Biochemist: How does a nanobody grip a helical surface where small and hydrophobic residues lie among charged and polar ones, which need new partners if they give up their water? The target is the excreted virulence factor EspC from Amycolatopsis.

Its sequence is: MSDIEVALEALRSDAGTWDLAADNLNQARGIVAPLELGPREVMSYAAARGFDRRYNDMRAKLDSLLAQGAENFRGIAGSLLNGAAIYEQAEADHASHLGKLDGH

The starting nanobody is: QVQLVEYGGGSVQAGGYLRLSCVASGSTDSIVLTGWYRQAPGKERELVASILRSGYTNYADSVKGRFTISRDNAKNTVYLQMNSLKPEDTAVYYCAAIGLGEHKGTYWGQGTQVTVSS

Backbone model:
Amino acid sequence: MSDIEVALEALRSDAGTWDLAADNLNQARGIVAPLELGPREVMSYAAARGFDRRYNDMRAKLDSLLAQGAENFRGIAGSLLNGAAIYEQAEADHASHLGKLDGH
Amino acid sequence: QVQLVEYGGGSVQAGGYLRLSCVASGSTDSIVLTGWYRQAPGKERELVASILRSGYTNYADSVKGRFTISRDNAKNTVYLQMNSLKPEDTAVYYCAAIGLGEHKGTYWGQGTQVTVSS
């Protein structure tokens, strides 16, 4: 396997890893989303109004951070895959035209 | 093995629209990205839009807001809706799919000509 083929395989594998990591972050969002506390889930009424508000705000921030991370990981995966595809096409075209002039 | 066939190219006037289709067949379960790329005469092939298996989309800056990539998994088809077409969008448009694992690599379609006249 050529050095270029090894590098292209590594880029695709790395992209798959980033995309899987994004899946994992979104899976964690599925765990966090239903954990919102309502008034009945807290024992002391006075404490619950302060605690449930702070808890739910933290939960919402965590969900937002997980979503942002997943989006960023998808972007990295896409950039790696698109870059590999363009590079591979250019290398295949260059190799195909060795010994002749490039056409347009 | 993955085969791609593009449909929908043609000639339109500036300001017009076209919808390209890319139909995939074969071992499509391993595809992690499908995209549209274009190549104008004398220029390098460039990304236009891509969609990951997850649904995440990416667009070239030159087409943002005018082009939309979408996918119909039941038909193994990826679409490119091209609105507000400009003469500089004239190119051969290629569909590509990228697979991992056993069917790793990039698979290209044959290309479809899009011509936008002023």
């Amino acid at each position: 396997m050529s050095d270029i083929e090894v590098a292209l395989e590594a880029l695709r594998s790395d992209a798959g890893t980033w995309d899987l990591a994004a899946d994992n972050l979104n899976q964690a969002r599925g765990i966090v989303a239903p954990l919102e506390l309502g008034p009945r889930e807290v024992m002391s009424y006075a404490a619950a109004r302060g605690f449930d508000r702070r808890y739910n705000d933290m939960r919402a921030k965590l969900d937002s951070l997980l979503a942002q991370g997943a989006e960023n990981f998808r972007g990295i995966a896409g950039s790696l895959l698109n870059g590999a595809a363009i590079y591979e096409q250019a290398e295949a075209d260059h190799a195909s035209h060795l010994g002749k002039l490039d056409g347009h | 093995q993955v085969q791609l066939v593009e449909y929908g190219g043609g000639s339109v006037q500036a300001g017009g629209y076209l919808r390209l289709s890319c139909v995939a067949s074969g071992s499509t379960d391993s595809i992690v990205l499908t995209g549209w790329y274009r190549q104008a005469p004398g220029k390098e092939r460039e990304l236009v839009a891509s969609i990951l298996r997850s649904g995440y989309t990416n667009y070239a800056d030159s087409v943002k807001g005018r082009f939309t990539i979408s996918r119909d998994n039941a038909k193994n088809t990826v679409y490119l809706q091209m609105n507000s077409l400009k003469p500089e969008d004239t190119a051969v448009y290629y569909c590509a799919a990228i697979g991992l694992g056993e069917h790793k690599g990039t698979y290209w379609g044959q290309g479809t000509q899009v011509t936008v006249s002023s």

Structural biologist: Every structure and every change in binding here comes from computation, not measurement. Numbering is sequential along each chain and follows no antibody scheme. All three CDR loops meet the target, as do framework residues Tyr37, Arg45, Leu47 and Trp108. Each design mutates the best nanobody so far, the incumbent, and is compared with it.

Biochemist: What does I98S do?

Structural biologist: Ile98 in CDR3 rests against the target's Leu81 and Ala85. With serine, computed binding goes down sharply. The nanobody cannot be placed reliably, so new contacts are unknown, but a small polar side chain probably leaves that hydrophobic patch poorly covered.

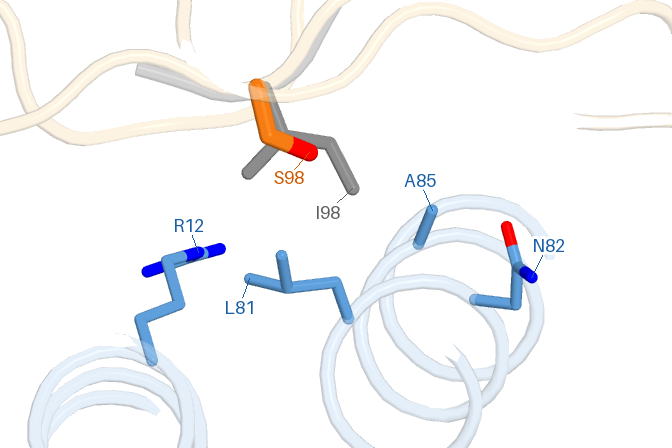
I98S overlaid on the earlier pose, with the old side chain gray, the new one orange, and target residues Arg12, Leu81, Asn82 and Ala85 blue. Only one of the repeated predictions is pictured each time, with dashes for its possible hydrogen bonds; a bond that most other predictions lack is treated as absent in the text.

Biochemist: And N58Y, in CDR2?

Structural biologist: Asn58 only grazes the target's Asn82. The design ranks far lower. No dependable binding arrangement emerges, and my inference is that a rigid aromatic ring fits badly here.

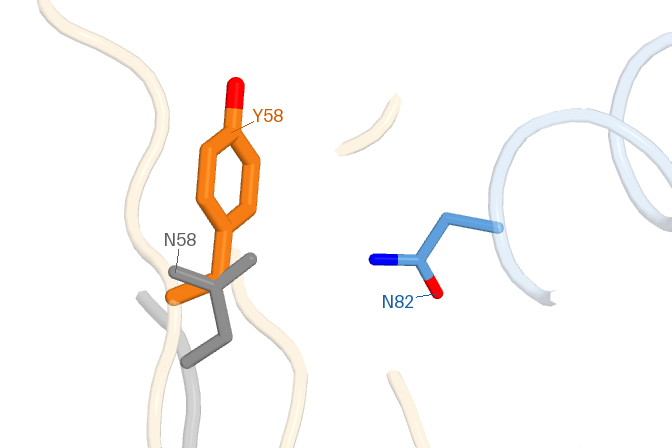
N58Y beside the target's Asn82.

Biochemist: How does Y56L fare?

Structural biologist: Tyr56 in CDR2 lies across the target's Glu71, Arg74 and Gly75. Leucine makes a poorer predicted binder, with an uncertain placement. Glycine leaves a helix's backbone exposed, and a flat ring may cover that spot better than a branched side chain.

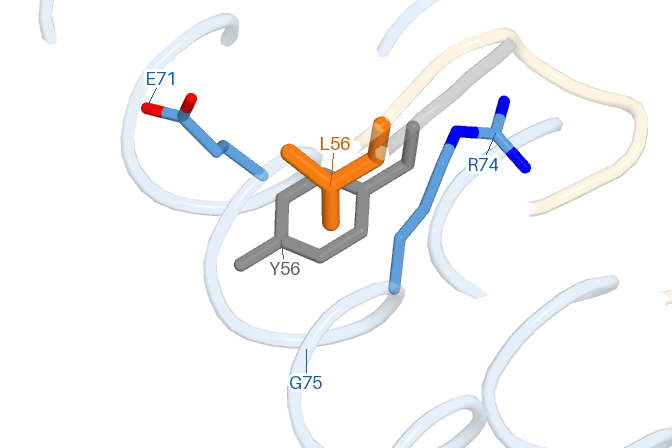
Y56L with the target's Glu71, Arg74 and Gly75.

Biochemist: What about L52G, Y56W and I98V together?

Structural biologist: Leu52 in CDR2 leans on the target's Arg74, Tyr56 covers the surface around that arginine, and Ile98 meets the target's Leu81 and Ala85. Predicted binding is weaker, and the new contacts are unresolved. Glycine and valine remove packing surface while tryptophan adds bulk, so any of them could be responsible.

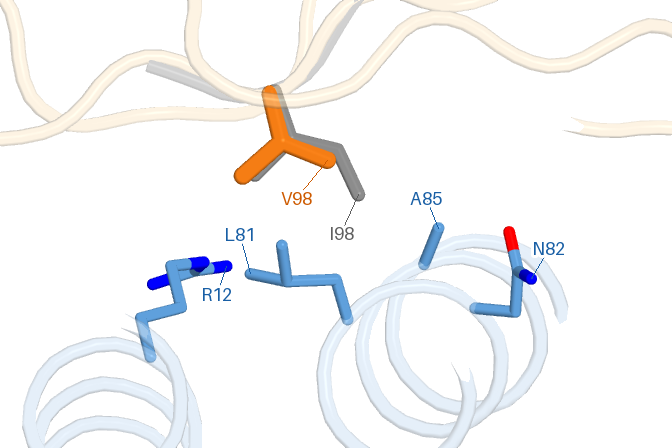
I98V overlaid on the earlier pose, near the target's Arg12, Leu81, Asn82 and Ala85.

Biochemist: What happens with L52F alone?

Structural biologist: It replaces the leucine against the target's Arg74. Computed binding goes down a long way, leaving no trustworthy model of the complex. Aromatic rings can stack on arginine, but this position may lack the room or the angle.

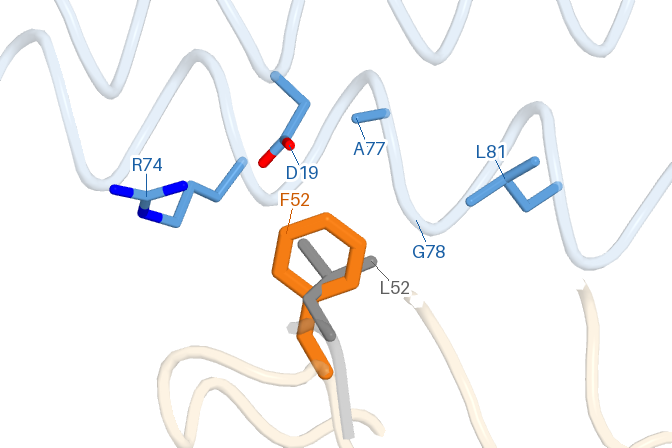
L52F among the target's Asp19, Arg74, Ala77, Gly78 and Leu81.

Biochemist: And L52Y?

Structural biologist: The same leucine contact with the target's Arg74 is at stake. This design also ranks far lower and has no clear docking position. The hydroxyl does not rescue the ring, which suggests that leucine's size and shape suit the site.

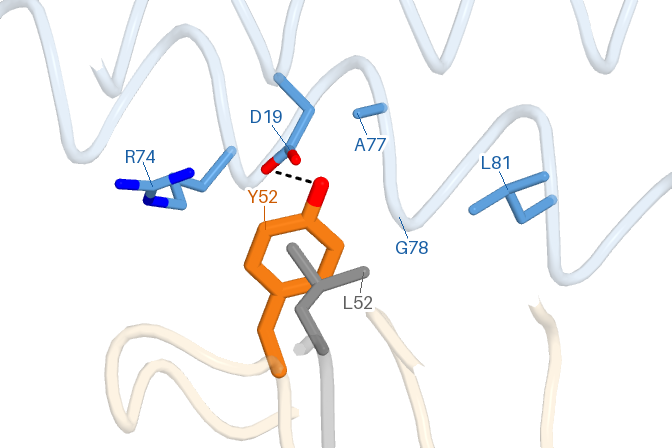
L52Y among the target's Asp19, Arg74, Ala77, Gly78 and Leu81.

Biochemist: Suppose S54V, L100F and T106S are combined?

Structural biologist: Ser54 in CDR2 touches and hydrogen-bonds to the target's Arg74. In CDR3, Leu100 lies against the target's Arg12, while Thr106 contacts its Ala85 and hydrogen-bonds to its Glu88. Predicted binding is much weaker, with no reliable geometry. Losing the hydroxyl at 54 is one plausible cause, but the mutations cannot be separated.

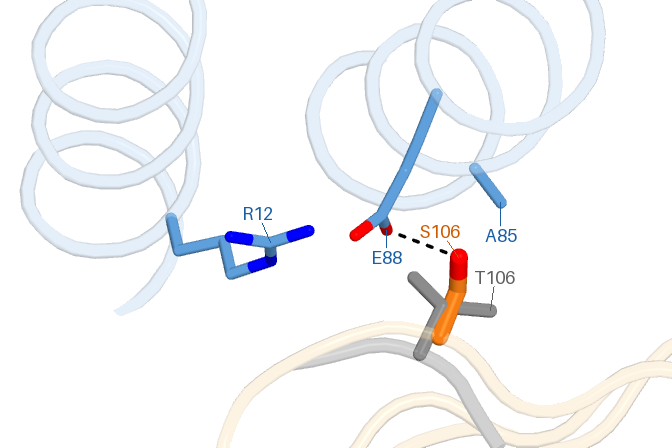
T106S with the target's Arg12, Ala85 and Glu88.

Biochemist: What comes of L52W, I98D and L100D?

Structural biologist: The original side chains meet the target at Arg74, at Leu81 and Ala85, and at Arg12, respectively. The result is a far poorer predicted binder whose position is undetermined. Burying aspartate against a hydrophobic patch should be costly, and tryptophan may crowd its site, though neither effect is isolated.

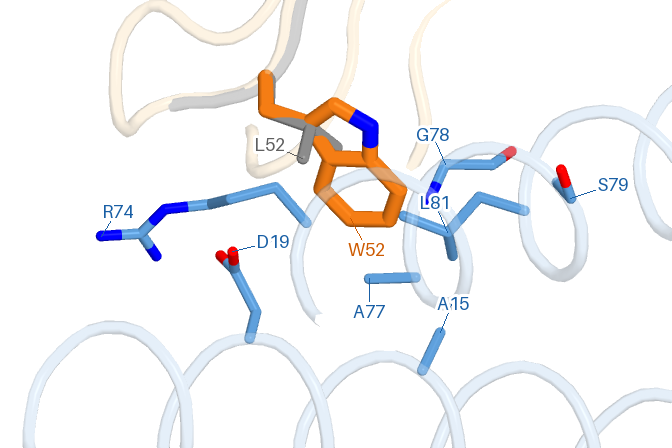
L52W overlaid on the earlier pose, with target residues including Asp19, Arg74, Gly78 and Leu81.

Biochemist: In CDR1, what does L33G do?

Structural biologist: Leu33 sits against the target's Leu81. With glycine, the design ranks lower. Its contacts cannot be read with confidence, but removing the side chain probably sacrifices hydrophobic packing and may loosen the loop.

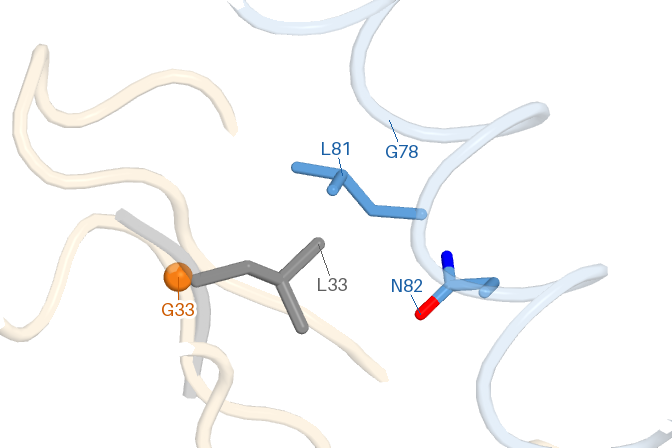
L33G overlaid on the earlier pose, near the target's Gly78, Leu81 and Asn82.

Biochemist: And T57I?

Structural biologist: Thr57 in CDR2 has no consistent contact with the target. Computed binding goes up, and this design replaces the starting nanobody as the incumbent. Ile57 makes no lasting contact either, so the contacts do not explain the gain.

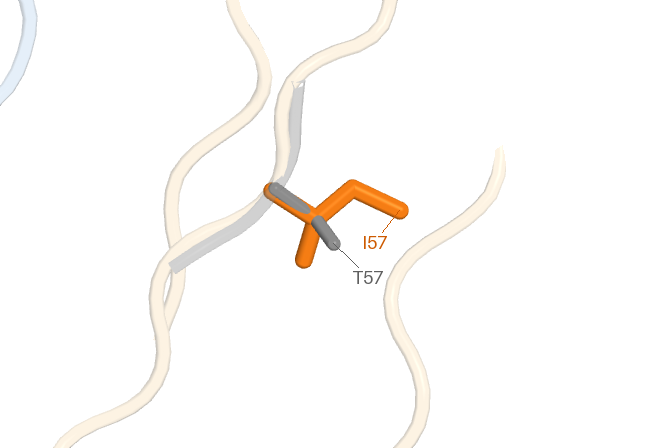
T57I, with no target residue close enough to be drawn.

Biochemist: With Ile57 in place, how does Y56E compare?

Structural biologist: Tyr56 still covers the target's Glu71, Arg74 and Gly75. Glutamate makes predicted binding far weaker, and no convincing complex forms in the model. Although it could in principle pair with the arginine, it gives up the ring's broad surface and may be repelled by the target's Glu71.

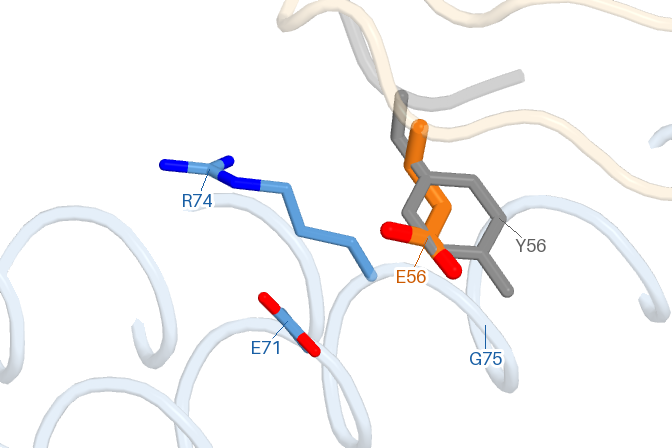
Y56E with the target's Glu71, Arg74 and Gly75.

Biochemist: What about S54F, Y56R and I98T?

Structural biologist: In the incumbent, Ser54 touches the target's Arg74, Tyr56 spans its Glu71, Arg74 and Gly75, and Ile98 meets its Leu81 and Ala85. The design ranks much lower, without a settled placement. Crowding at 54, repulsion between arginines and added polarity at 98 are all possible contributors.

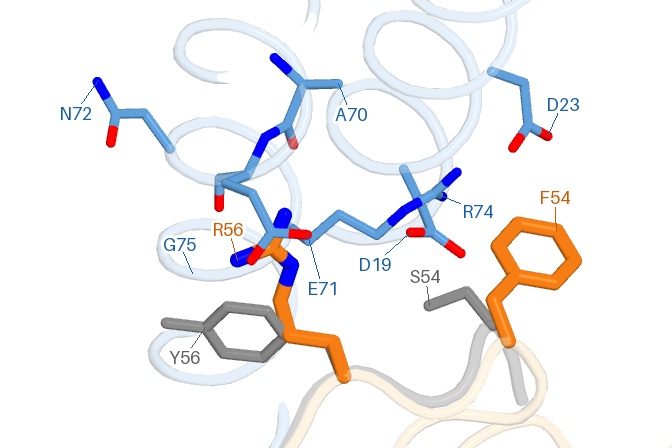
Y56R and S54F overlaid on the earlier pose, with target residues including Asp19, Glu71, Arg74 and Gly75.

Biochemist: What does L100E change?

Structural biologist: Leu100 rests on the target's Arg12. Computed binding stays about level, so the incumbent keeps leucine. Glu100 forms no persistent contact, and thus no steady salt bridge. General attraction to the arginine might offset the lost packing.

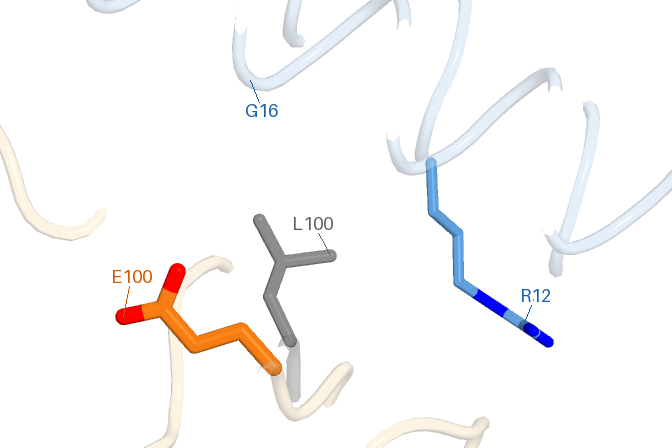
L100E near the target's Arg12 and Gly16.

Biochemist: Further along CDR3, what about K104N?

Structural biologist: Lys104 forms a salt bridge with the target's Glu9 in the starting design but only brushes it in the incumbent. With asparagine, predicted binding is stronger, and the mutation is kept. Asn104 nestles against the target's Glu9 and Arg12, hydrogen-bonding to the Glu9 backbone and to Arg12 and Ser13. The binder's Ile98 now reaches that arginine too. A short amide that both donates and accepts hydrogen bonds seems to suit this polar patch better than a long, flexible cation.

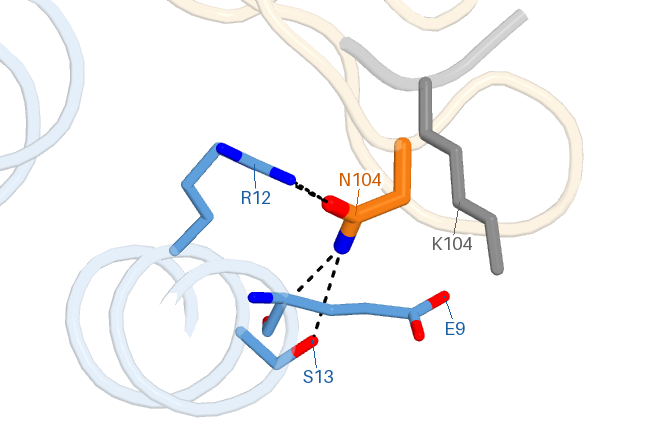
K104N with the target's Glu9, Arg12 and Ser13.

Biochemist: How does L100E fare on this new incumbent?

Structural biologist: Leu100 again starts out against the target's Arg12. This time the design ranks lower, and Glu100 still finds no steady partner. With the binder's Asn104 now engaging that arginine, leucine's packing may matter more. The same mutation can evidently have different effects in different backgrounds.

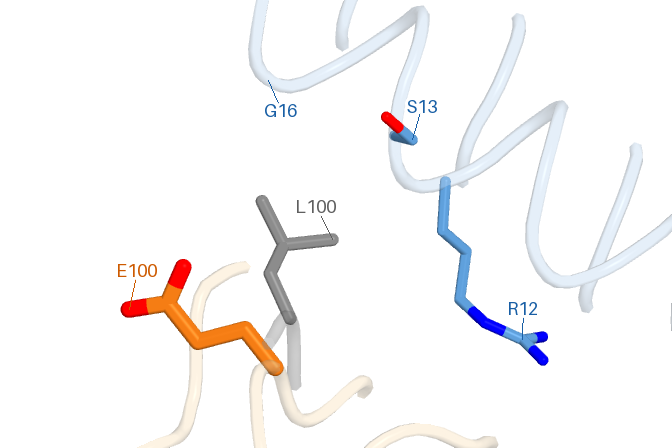
L100E near the target's Arg12, Ser13 and Gly16.

Biochemist: And L100I?

Structural biologist: It alters the same side chain on the target's Arg12. Predicted binding is essentially unchanged, and the incumbent stays. Ile100 preserves the packing, so either aliphatic residue appears adequate. The binder's Ser54 gains hydrogen bonds to the target's Asp19 and Arg74, without an evident advantage.

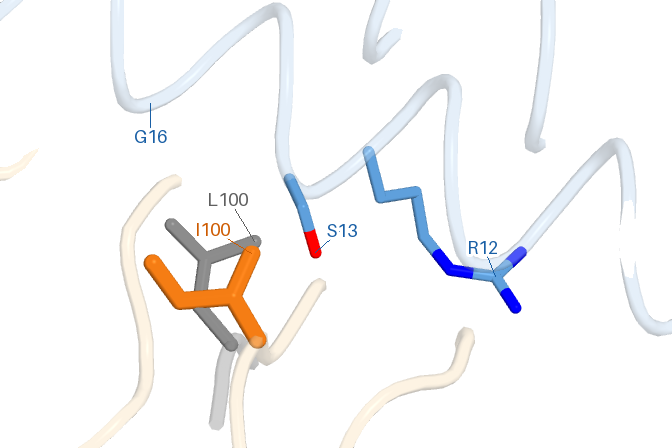
L100I near the target's Arg12, Ser13 and Gly16.

Biochemist: What happens with V32I, N58Q and G105H?

Structural biologist: Val32 in CDR1 contacts the target's Leu81, while Asn58 and CDR3's Gly105 merely skim the target's Asn82 and Arg12, respectively. This is a better predicted binder, and all three mutations carry forward. Ile32 stays on the leucine, and His105 only skims the arginine. Gln58 lies over the target's Gly78 and hydrogen-bonds to its Ser79 and Asn82, while the binder's Asn104 adds a backbone hydrogen bond to the target's Arg12. Glutamine's longer reach is a plausible explanation, but no design isolates it.

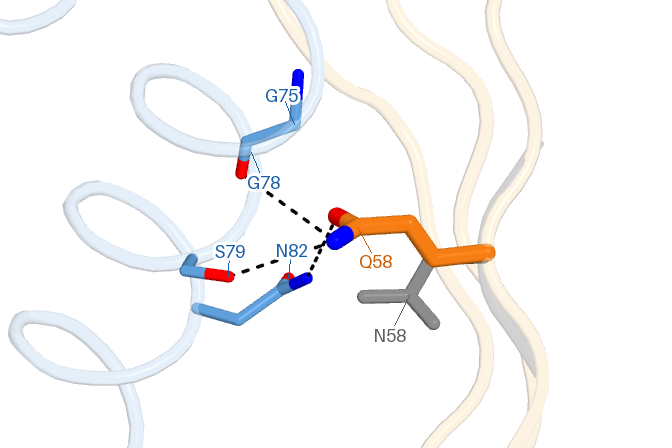
N58Q with the target's Gly75, Gly78, Ser79 and Asn82.

Biochemist: What does G99S do?

Structural biologist: Gly99 in CDR3 has only a glancing contact with the target's Arg12. The design ranks about the same, so glycine remains. Ser99 does not engage the target consistently, and its small side chain is presumably just tolerated.

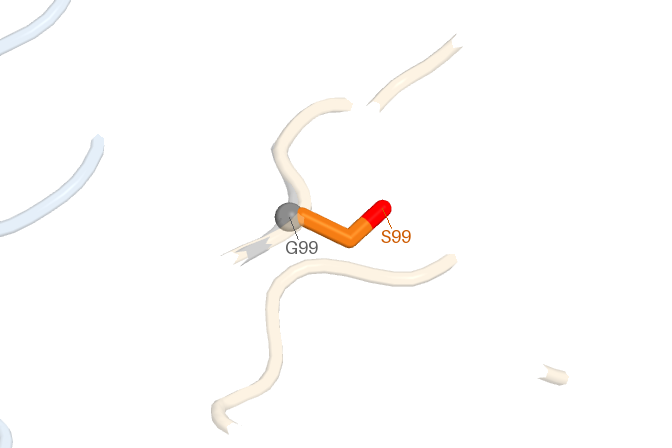
G99S, with no target residue near enough to be drawn.

Biochemist: And S54Q, I98Y and T106D together?

Structural biologist: Ser54 now touches the target's Arg74 and hydrogen-bonds to it and to Asp19. Ile98 sits against the target's Arg12 and Leu81, and Thr106 against its Ala85. Computed binding goes down steeply, and the arrangement becomes uncertain. Larger side chains at 54 and 98 may not fit, and aspartate may pay a desolvation cost beside alanine, but their shares are unknown.

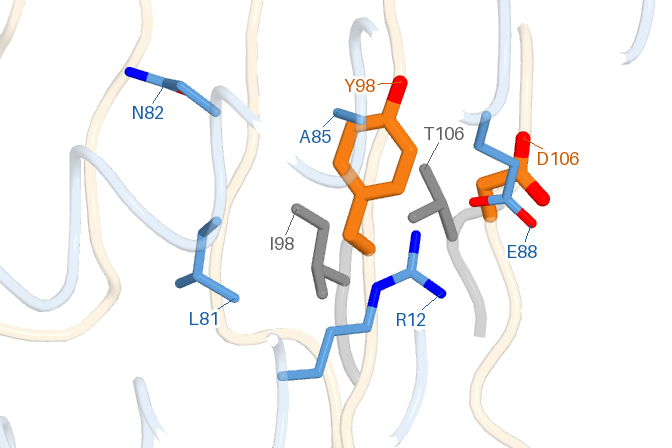
I98Y and T106D with the target's Arg12, Leu81, Asn82, Ala85 and Glu88.

Biochemist: Which design is best overall?

Structural biologist: The one carrying V32I, T57I, N58Q, K104N and G105H. It ranks far higher than the starting nanobody, and its interface is predicted with moderate confidence.

Its sequence is: QVQLVEYGGGSVQAGGYLRLSCVASGSTDSIILTGWYRQAPGKERELVASILRSGYIQYADSVKGRFTISRDNAKNTVYLQMNSLKPEDTAVYYCAAIGLGEHNHTYWGQGTQVTVSS

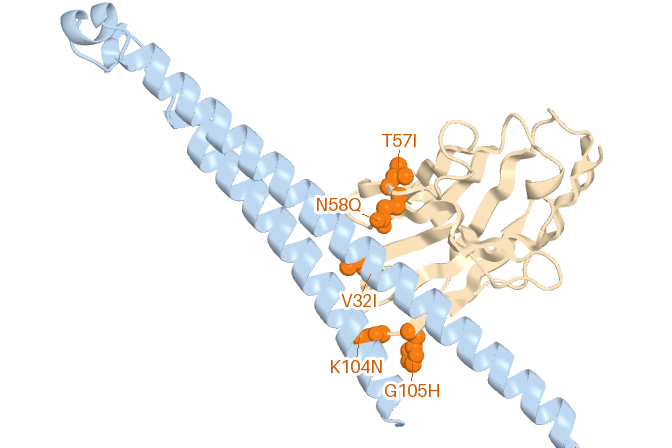
The whole final complex, with the target pale blue, the binder pale orange and side chains that differ from the start as orange spheres.

Biochemist: So what does this target want from a binder?

Structural biologist: The predictions favor aliphatic side chains at binder positions 32, 33 and 98 around the target's Leu81, with leucine or isoleucine at 100 against its Arg12. Around the target's Arg74, they favor keeping Leu52 and the ring of Tyr56, and probably the small hydroxyl side chain of Ser54, which is never changed alone. The binder's Tyr37 and Ser50 hydrogen-bond to the target's Asn82, and Thr106 and Trp108 cover its Ala85, though their individual importance is untested.

For the polar patches, the predictions favor neutral amides of suitable length: Asn104 for the target's Glu9, Arg12 and Ser13, and, less certainly, Gln58 for its Ser79 and Asn82. Isoleucine at binder position 57 is favored for reasons the contacts do not reveal.

On the binder, they argue against aromatic rings at 52, tyrosine at 58, leucine or glutamate at 56, glycine at 33 and a small polar residue at 98. Above all, they favor preserving the packing against the target's arginines, since trading it for an opposite charge brings no predicted gain at either 56 or 100.